Editing an antibody against TraK

The target is the type-F conjugative transfer system secretin TraK, from an unclassified Endozoicomonas.

Target sequence: MNKTHVVSVCLYCSLTLAAAPVKLQVSPGQQQPVTLSRLHLNRIVTPFAAPQIRTIDQADIRIEGSVIYLSSQQEKPFVVYITPHDNESHALSLLVTPLDVPPKEIQLSLSKQWQQKNQP

Starting antibody Fv, numbered sequentially along each chain: VH: QVQLQQSGAEVKKPGESLKISCKGSGYTFTLSAIGWVRQMPGKGLEWMGIILLPDSDIRYSPSFQGQVTISADKSISTAYMQWSSLKASDTAMYYCARRAIEYDSSSGAHYLSDKPIWGQGTMVTVSS VL: DIQMTQSPSTLSASVGDRVTITCRASQSIRNRLAWYQQKPGKAPKLLIYQASKLESGVPSRFSGSESGTEFTLTISSLQPDDFATYYCQQLLLSPYTFGQGTKLEIK

Here is the predicted structure of the unmutated complex.
Amino acid sequence: MNKTHVVSVCLYCSLTLAAAPVKLQVSPGQQQPVTLSRLHLNRIVTPFAAPQIRTIDQADIRIEGSVIYLSSQQEKPFVVYITPHDNESHALSLLVTPLDVPPKEIQLSLSKQWQQKNQP
Amino acid sequence: QVQLQQSGAEVKKPGESLKISCKGSGYTFTLSAIGWVRQMPGKGLEWMGIILLPDSDIRYSPSFQGQVTISADKSISTAYMQWSSLKASDTAMYYCARRAIEYDSSSGAHYLSDKPIWGQGTMVTVSS
Amino acid sequence: DIQMTQSPSTLSASVGDRVTITCRASQSIRNRLAWYQQKPGKAPKLLIYQASKLESGVPSRFSGSESGTEFTLTISSLQPDDFATYYCQQLLLSPYTFGQGTKLEIK
Repeated sequence: MNKTHVVSVCLYCSLTLAAAPVKLQVSPGQQQPVTLSRLHLNRIVTPFAAPQIRTIDQADIRIEGSVIYLSSQQEKPFVVYITPHDNESHALSLLVTPLDVPPKEIQLSLSKQWQQKNQP
Repeated sequence: QVQLQQSGAEVKKPGESLKISCKGSGYTFTLSAIGWVRQMPGKGLEWMGIILLPDSDIRYSPSFQGQVTISADKSISTAYMQWSSLKASDTAMYYCARRAIEYDSSSGAHYLSDKPIWGQGTMVTVSS
Repeated sequence: DIQMTQSPSTLSASVGDRVTITCRASQSIRNRLAWYQQKPGKAPKLLIYQASKLESGVPSRFSGSESGTEFTLTISSLQPDDFATYYCQQLLLSPYTFGQGTKLEIK
């Protein structure tokens, strides 16, 4: 078996599908409970084009467009704040309970009720 | 007292739809998970799937993926299992079981309880 | 996925006997194992949790132990009420699989 076949098998394995996304409607000012994998990288799709995030120092974070990749081996619940481009008055608040579960994708959207109250 | 009350026995024909329920009481429903277990007549226990209630995250056993739908209505503390088209092979007893999300003060961690609480079961019979 | 292999599938014994039932996990599950007793038409009853801890109200003749990935349920002196089917379940990672069951019958 040559080295190119081994590389191809590894690339094929990396294309396995993730678990179905969890879709949540959230409102600024209300804390949303979530569960995330303590064992794996999690993917948070935000409703913001350029989100900012504030959370504990032990979390590893990468932002790519509207998406936050987050991992932590922390077993304690922790809070994640997600804001649109340094506007803390519209922060989304997630209360994360880490559990021993497979990788998760969370898809966040703003509730229509909050959007109507805050329209110009 | 922590209790899980399941819906009553069902007699159905092949091809019919069905939704059975599991209502939790005596605890904070959203700080838990509800799992489902099948037992075909004379057979063992088979784990089907679970819903994590804080965010309604659903995980299925591979054997049941695409065969059933698990859901919940947090406002009435109720979890559901449903079939879009029943088969005779769906004849079985169906149990729900609750695992609390517990806090261990010594470790500072939350975990799913190792002491599930079981509902009484719902018998589903599917025959021509 | 974690497979739980339970043995024996059927066990015949007499009142007063010491009996053992074994479950083997296909990988480490730490102590995250439950033992259940089930009688016909009833939900499983929790006997042992975390491999070795006795549930409240369960007689002290029931005990659980672990060695690596092997878990054992022991009934030290079998009583008439103990004739039932027994299951193990791993509670570490989904899918939270059961052993195949052991039917304990009167000899």

All structures and binding changes here are computed predictions, not laboratory measurements.

The first design changes heavy aspartate 55 to asparagine in CDR-H2, and predicted binding is reduced. The edit removes a negative charge while keeping the shape, but neither antibody is placed confidently on TraK, so no contact explains the loss. The starting antibody remains the parent, the best design so far and the basis for the next.

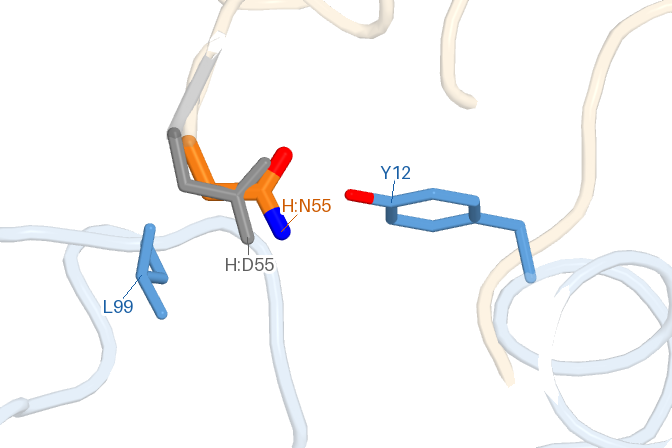
Heavy aspartate 55 to asparagine near target Tyr12 and Leu99, with the old binder laid onto the new pose, the old side chain gray, the new one orange and target residues blue. Throughout, dashed lines are the polar contacts of just the one model drawn; some don't hold up in repeat predictions, and the text doesn't count them.

With heavy aspartate 57 to glutamine, modelled binding worsens. This removes another acid from the same loop, and the binding position is again too uncertain to show why it matters.

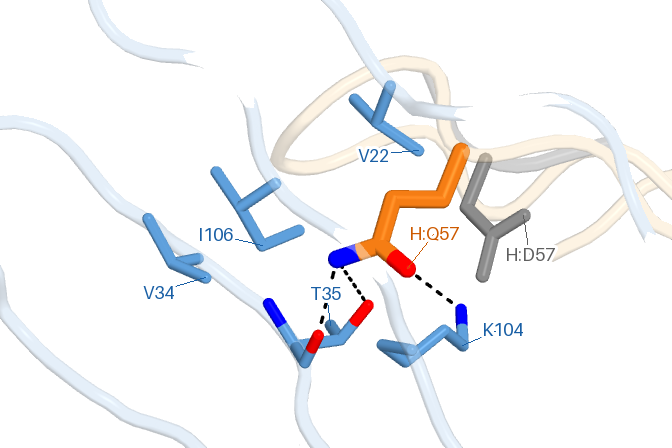
Heavy aspartate 57 to glutamine, with target Val22, Val34, Thr35, Lys104 and Ile106.

Per the model, pairing heavy aspartate 55 to proline with heavy alanine 109 to serine, in CDR-H3, probably lowers affinity. There is still no reliable picture of the complex, and the effects of the two edits cannot be separated.

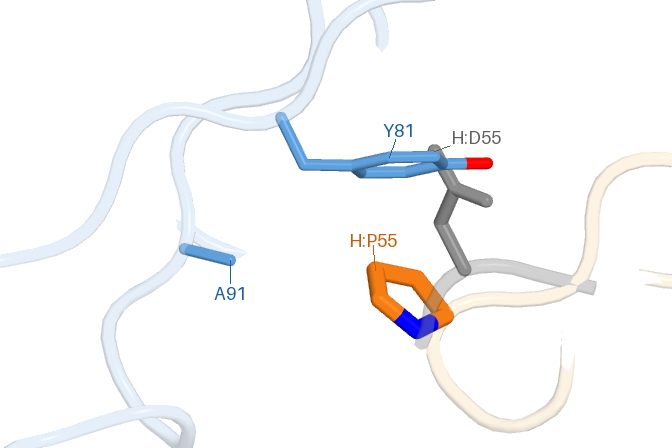
Heavy aspartate 55 to proline near target Tyr81 and Ala91, with the old binder laid onto the new pose.

Following heavy tyrosine 111 to glutamine in CDR-H3, predicted binding is greatly enhanced. The antibody now takes up a defined position, with heavy Gln111 just brushing target Leu99 and Asp100. So little contact suggests that the benefit comes from removing the bulky ring, which may have obstructed this fit. This design becomes the parent.

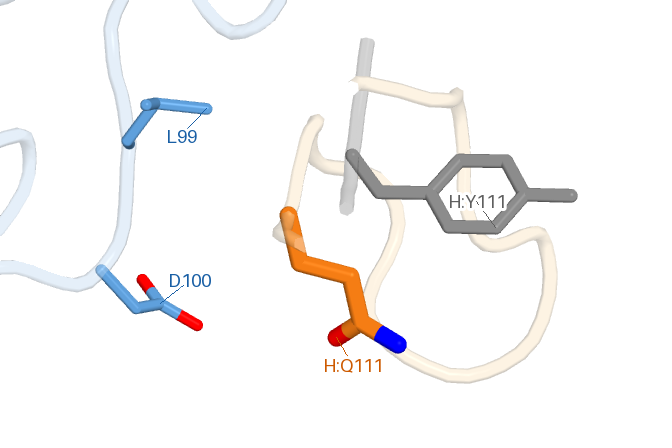
Heavy tyrosine 111 to glutamine, with target Leu99 and Asp100.

With heavy arginine 59 to glutamate in CDR-H2, computed binding worsens sharply. The arginine sits near target Lys104, another positive charge, so reversing it looks attractive on paper. But the glutamate forms no salt bridge and only grazes target Pro102, while light Leu93 loses its packing against that proline. Relieving the repulsion apparently does not make up for disturbing the surroundings.

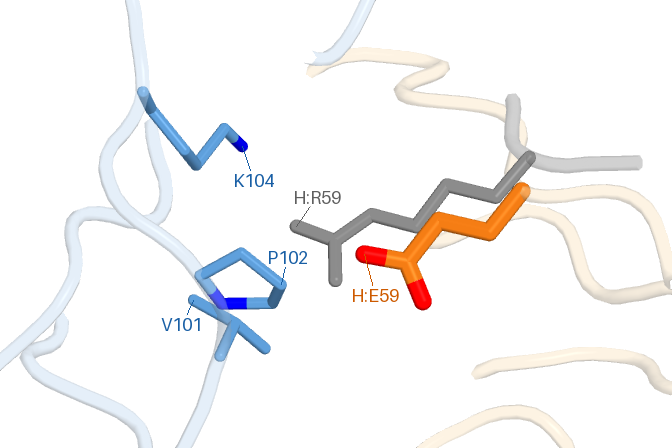
Heavy arginine 59 to glutamate, with target Val101, Pro102 and Lys104.

The next design combines heavy glycine 108 to lysine in CDR-H3 with light leucine 92 to phenylalanine in CDR-L3, and per the model it probably boosts affinity. The broad ring of light Phe92 rests against target Asp100, which the leucine hardly reaches. Heavy Lys108, like the glycine, only skims target Glu75.

Elsewhere, the backbone of heavy His110 gains hydrogen bonds to target Arg38 and to the backbone of target Glu75, and heavy Arg59 is no longer close to target Lys104. Packing is lost between heavy Ala109 and target Arg38, and between light Leu93 and target Pro102. The interface seems to resettle, though neither edit can take the credit alone. Both carry forward in the new parent.

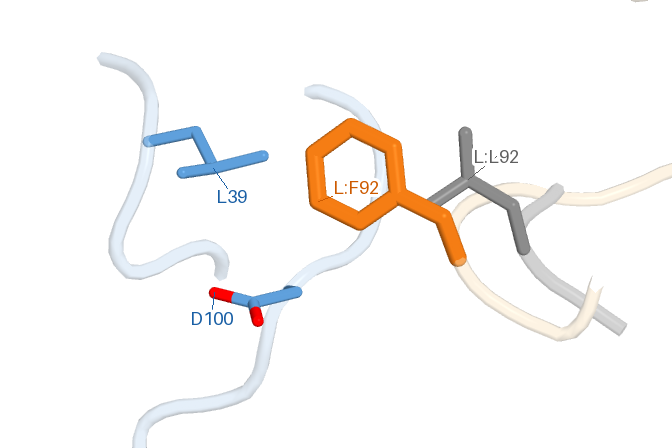
Light leucine 92 to phenylalanine, with target Leu39 and Asp100.

Following light serine 94 to glycine in CDR-L3, predicted binding is essentially unaltered. A faint contact with target Pro102 disappears, and target Arg38 loses its hydrogen bond from heavy His110 and ends up near the similarly charged light Arg30. These shifts appear to cost little, and the parent stays.

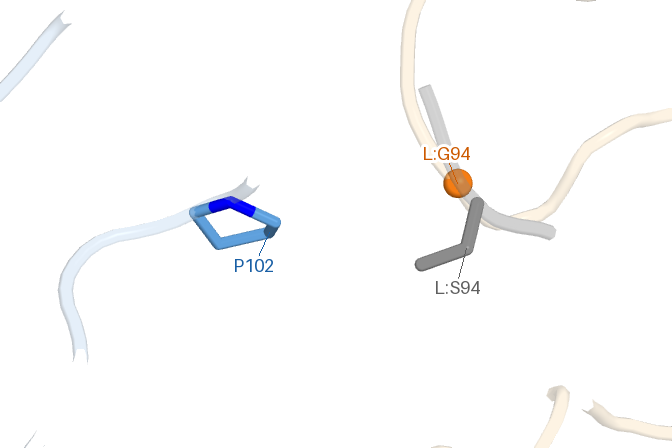
Light serine 94 to glycine, with target Pro102.

With heavy alanine 109 to serine, this time alone, modelled binding holds. Either small residue lies against target Glu75, and the added hydroxyl brings no evident benefit. Alanine is kept.

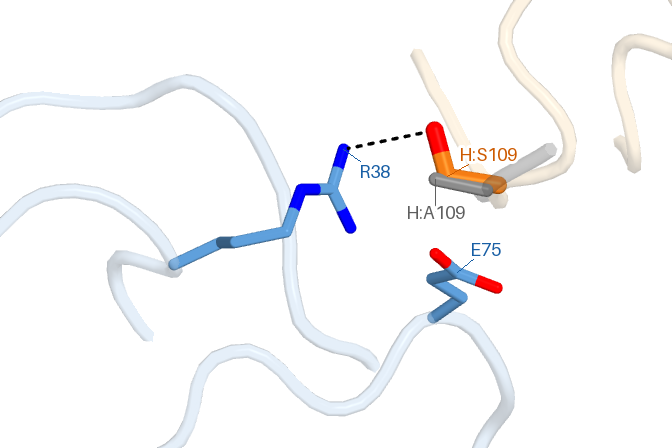
Heavy alanine 109 to serine, with target Arg38 and Glu75.

Heavy serine 105 to proline probably does not alter affinity, according to the model. Neither residue makes lasting contact with TraK, and this part of CDR-H3 seems to tolerate a stiffer backbone without gaining from it. The parent is unchanged.

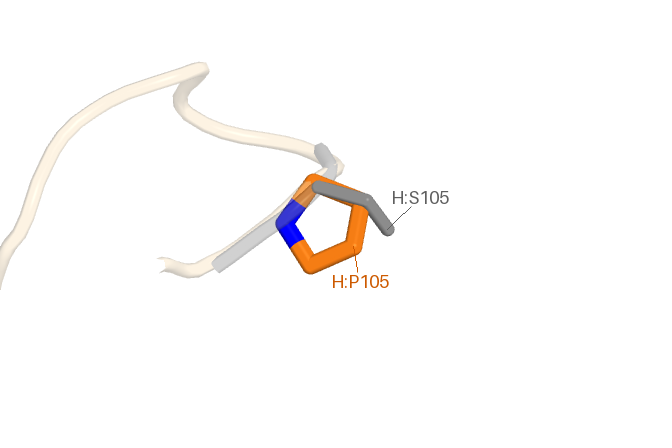
Heavy serine 105 to proline, with the old binder laid onto the new pose and no target residue close enough to draw.

Following light tyrosine 96 to phenylalanine in CDR-L3, predicted binding is greatly reduced. Only a hydroxyl is removed, along with a marginal contact with target Asp100. Yet heavy Ile101 comes off target Leu99, heavy Arg59 returns to the vicinity of target Lys104, and heavy His110 gains packing against target Thr97 but loses its bond to target Arg38. The hydroxyl may help hold the neighboring loops in position.

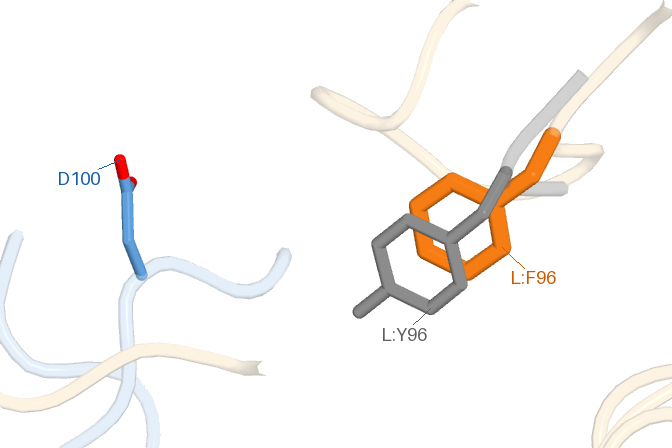
Light tyrosine 96 to phenylalanine, with target Asp100.

With heavy tyrosine 103 to arginine in CDR-H3, computed binding holds about level. The tyrosine has no consistent target contact in this parent, while the arginine brings a positive charge near target Lys76. Both charged side chains are flexible, which may soften the repulsion. The edit is not kept.

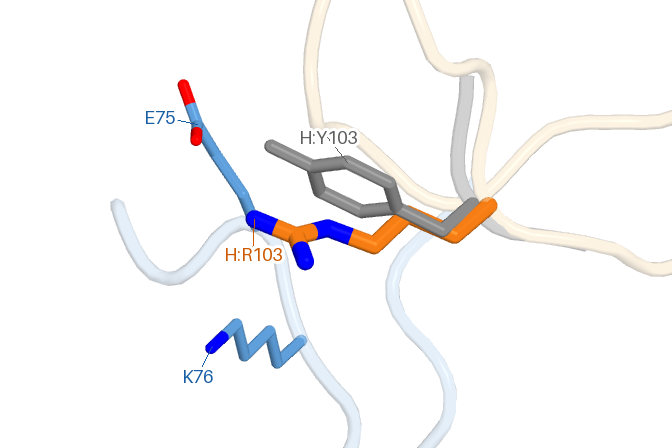
Heavy tyrosine 103 to arginine, with target Glu75 and Lys76.

Per the model, heavy leucine 52 to proline probably lowers affinity a great deal. The leucine makes only glancing contact with target Thr35 and Val101, but with proline the antibody can no longer be placed reliably. Proline restricts the backbone and lacks an amide hydrogen, so it may distort CDR-H2.

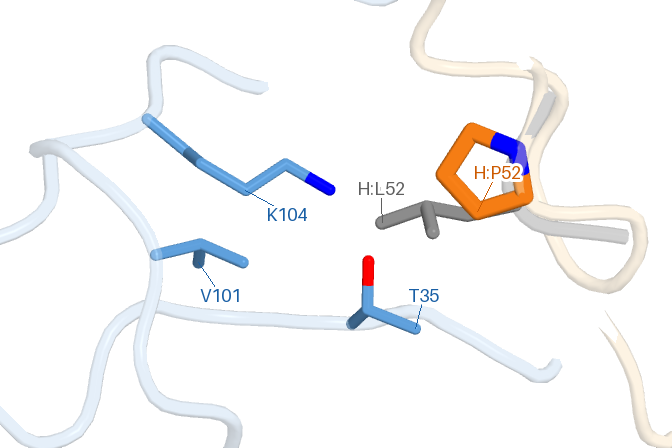
Heavy leucine 52 to proline, with target Thr35, Val101 and Lys104.

Following light arginine 30 to glutamine in CDR-L1, predicted binding is reduced. The arginine forms a salt bridge with target Asp100, whereas the neutral glutamine finds no stable partner, which likely accounts for the drop. Target Arg38 also loses its hydrogen bond with heavy His110, while gaining contact with heavy Ala109.

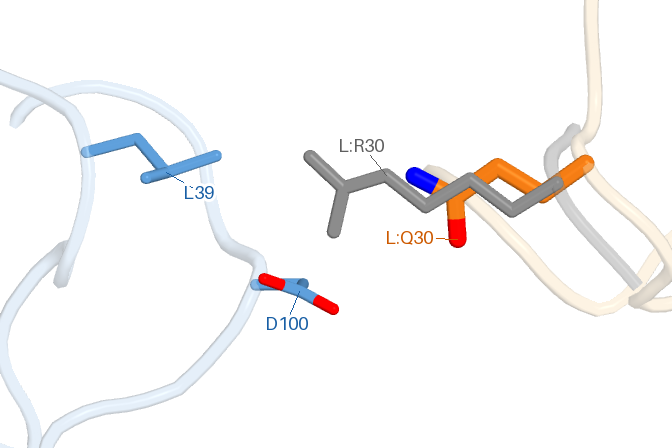
Light arginine 30 to glutamine, with target Leu39 and Asp100.

With heavy alanine 109 to aspartate and light arginine 30 to tyrosine together, modelled binding worsens markedly. Where the alanine lies against target Glu75, heavy Asp109 leans on target Arg38 and forms a salt bridge with it, but also sits near the negative target Asp100. Light Tyr30 does not engage the target, so the arginine's salt bridge is gone. Heavy His110 loses its backbone bonds to target Arg38 and Glu75 as well. The new charge pair seems outweighed by these losses, though the blame cannot be divided between the edits.

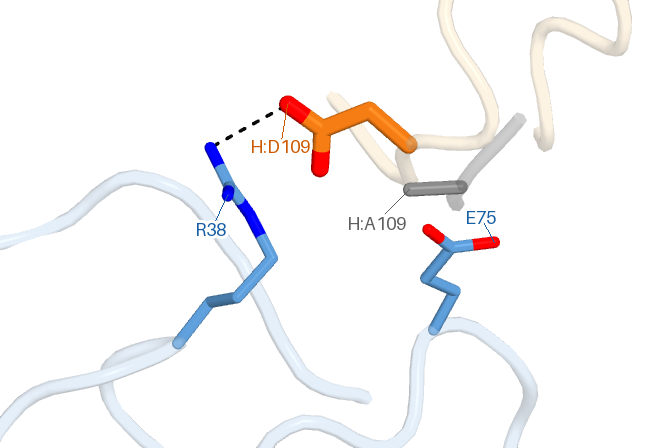
Heavy alanine 109 to aspartate, with target Arg38 and Glu75.

Per the model, heavy histidine 110 to tyrosine in CDR-H3 probably boosts affinity. The backbone bonds to target Arg38 and Glu75 remain, and the larger ring now lies against target Lys76 as well as Pro77. Extra packing on an intact backbone anchor plausibly explains the gain, and the edit is kept.

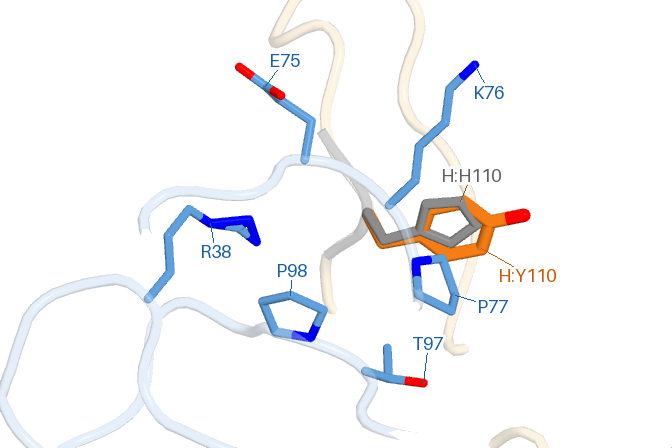
Heavy histidine 110 to tyrosine, with target Arg38, Glu75, Lys76, Pro77, Thr97 and Pro98.

This is the best design overall, carrying heavy Lys108, Tyr110 and Gln111 and light Phe92. Its interface is modelled with confidence, and it is predicted to bind far better than the starting antibody.

Final sequence: VH: QVQLQQSGAEVKKPGESLKISCKGSGYTFTLSAIGWVRQMPGKGLEWMGIILLPDSDIRYSPSFQGQVTISADKSISTAYMQWSSLKASDTAMYYCARRAIEYDSSSKAYQLSDKPIWGQGTMVTVSS VL: DIQMTQSPSTLSASVGDRVTITCRASQSIRNRLAWYQQKPGKAPKLLIYQASKLESGVPSRFSGSESGTEFTLTISSLQPDDFATYYCQQLFLSPYTFGQGTKLEIK

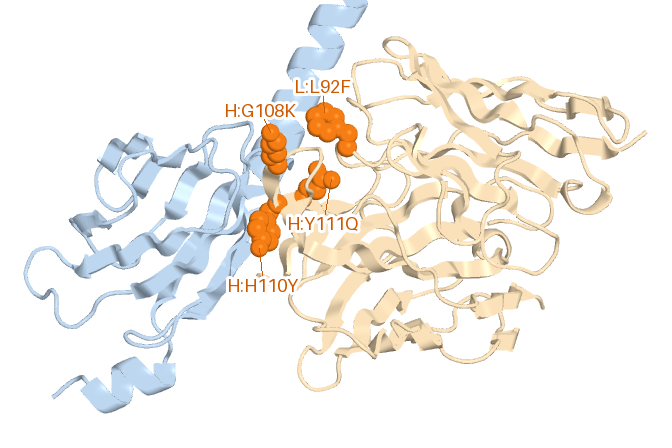
The whole final complex, with the target pale blue, the binder pale orange and side chains that differ from the start as orange spheres.

The predictions favor a binder that meets TraK's charges with opposite ones. Target Asp100 pairs with light Arg30 and Arg32, with the ring of light Phe92 alongside. Target Lys104 pairs with heavy Asp55 and Asp57, and heavy Asp55 also hydrogen bonds to target Thr35, which may be why replacing these acids fares poorly.

They also favor nonpolar packing, with heavy Pro54 against target Thr35, heavy Ile101 against target Leu99 and light Leu93 against target Val101. In heavy CDR-H3, the preferred pattern is a small neutral residue at 109, tyrosine at 110 with its backbone bonded to target Arg38 and Glu75, and glutamine rather than tyrosine at 111. Heavy positions 103 and 105 and light position 94 tolerate the edits tried.

The changes to avoid, by these predictions, are removing the paired charges, putting proline at heavy 52 or glutamate at heavy 59, and dropping the hydroxyl of light Tyr96. Those last three positions make little direct contact with TraK, yet they appear to support the loops that do.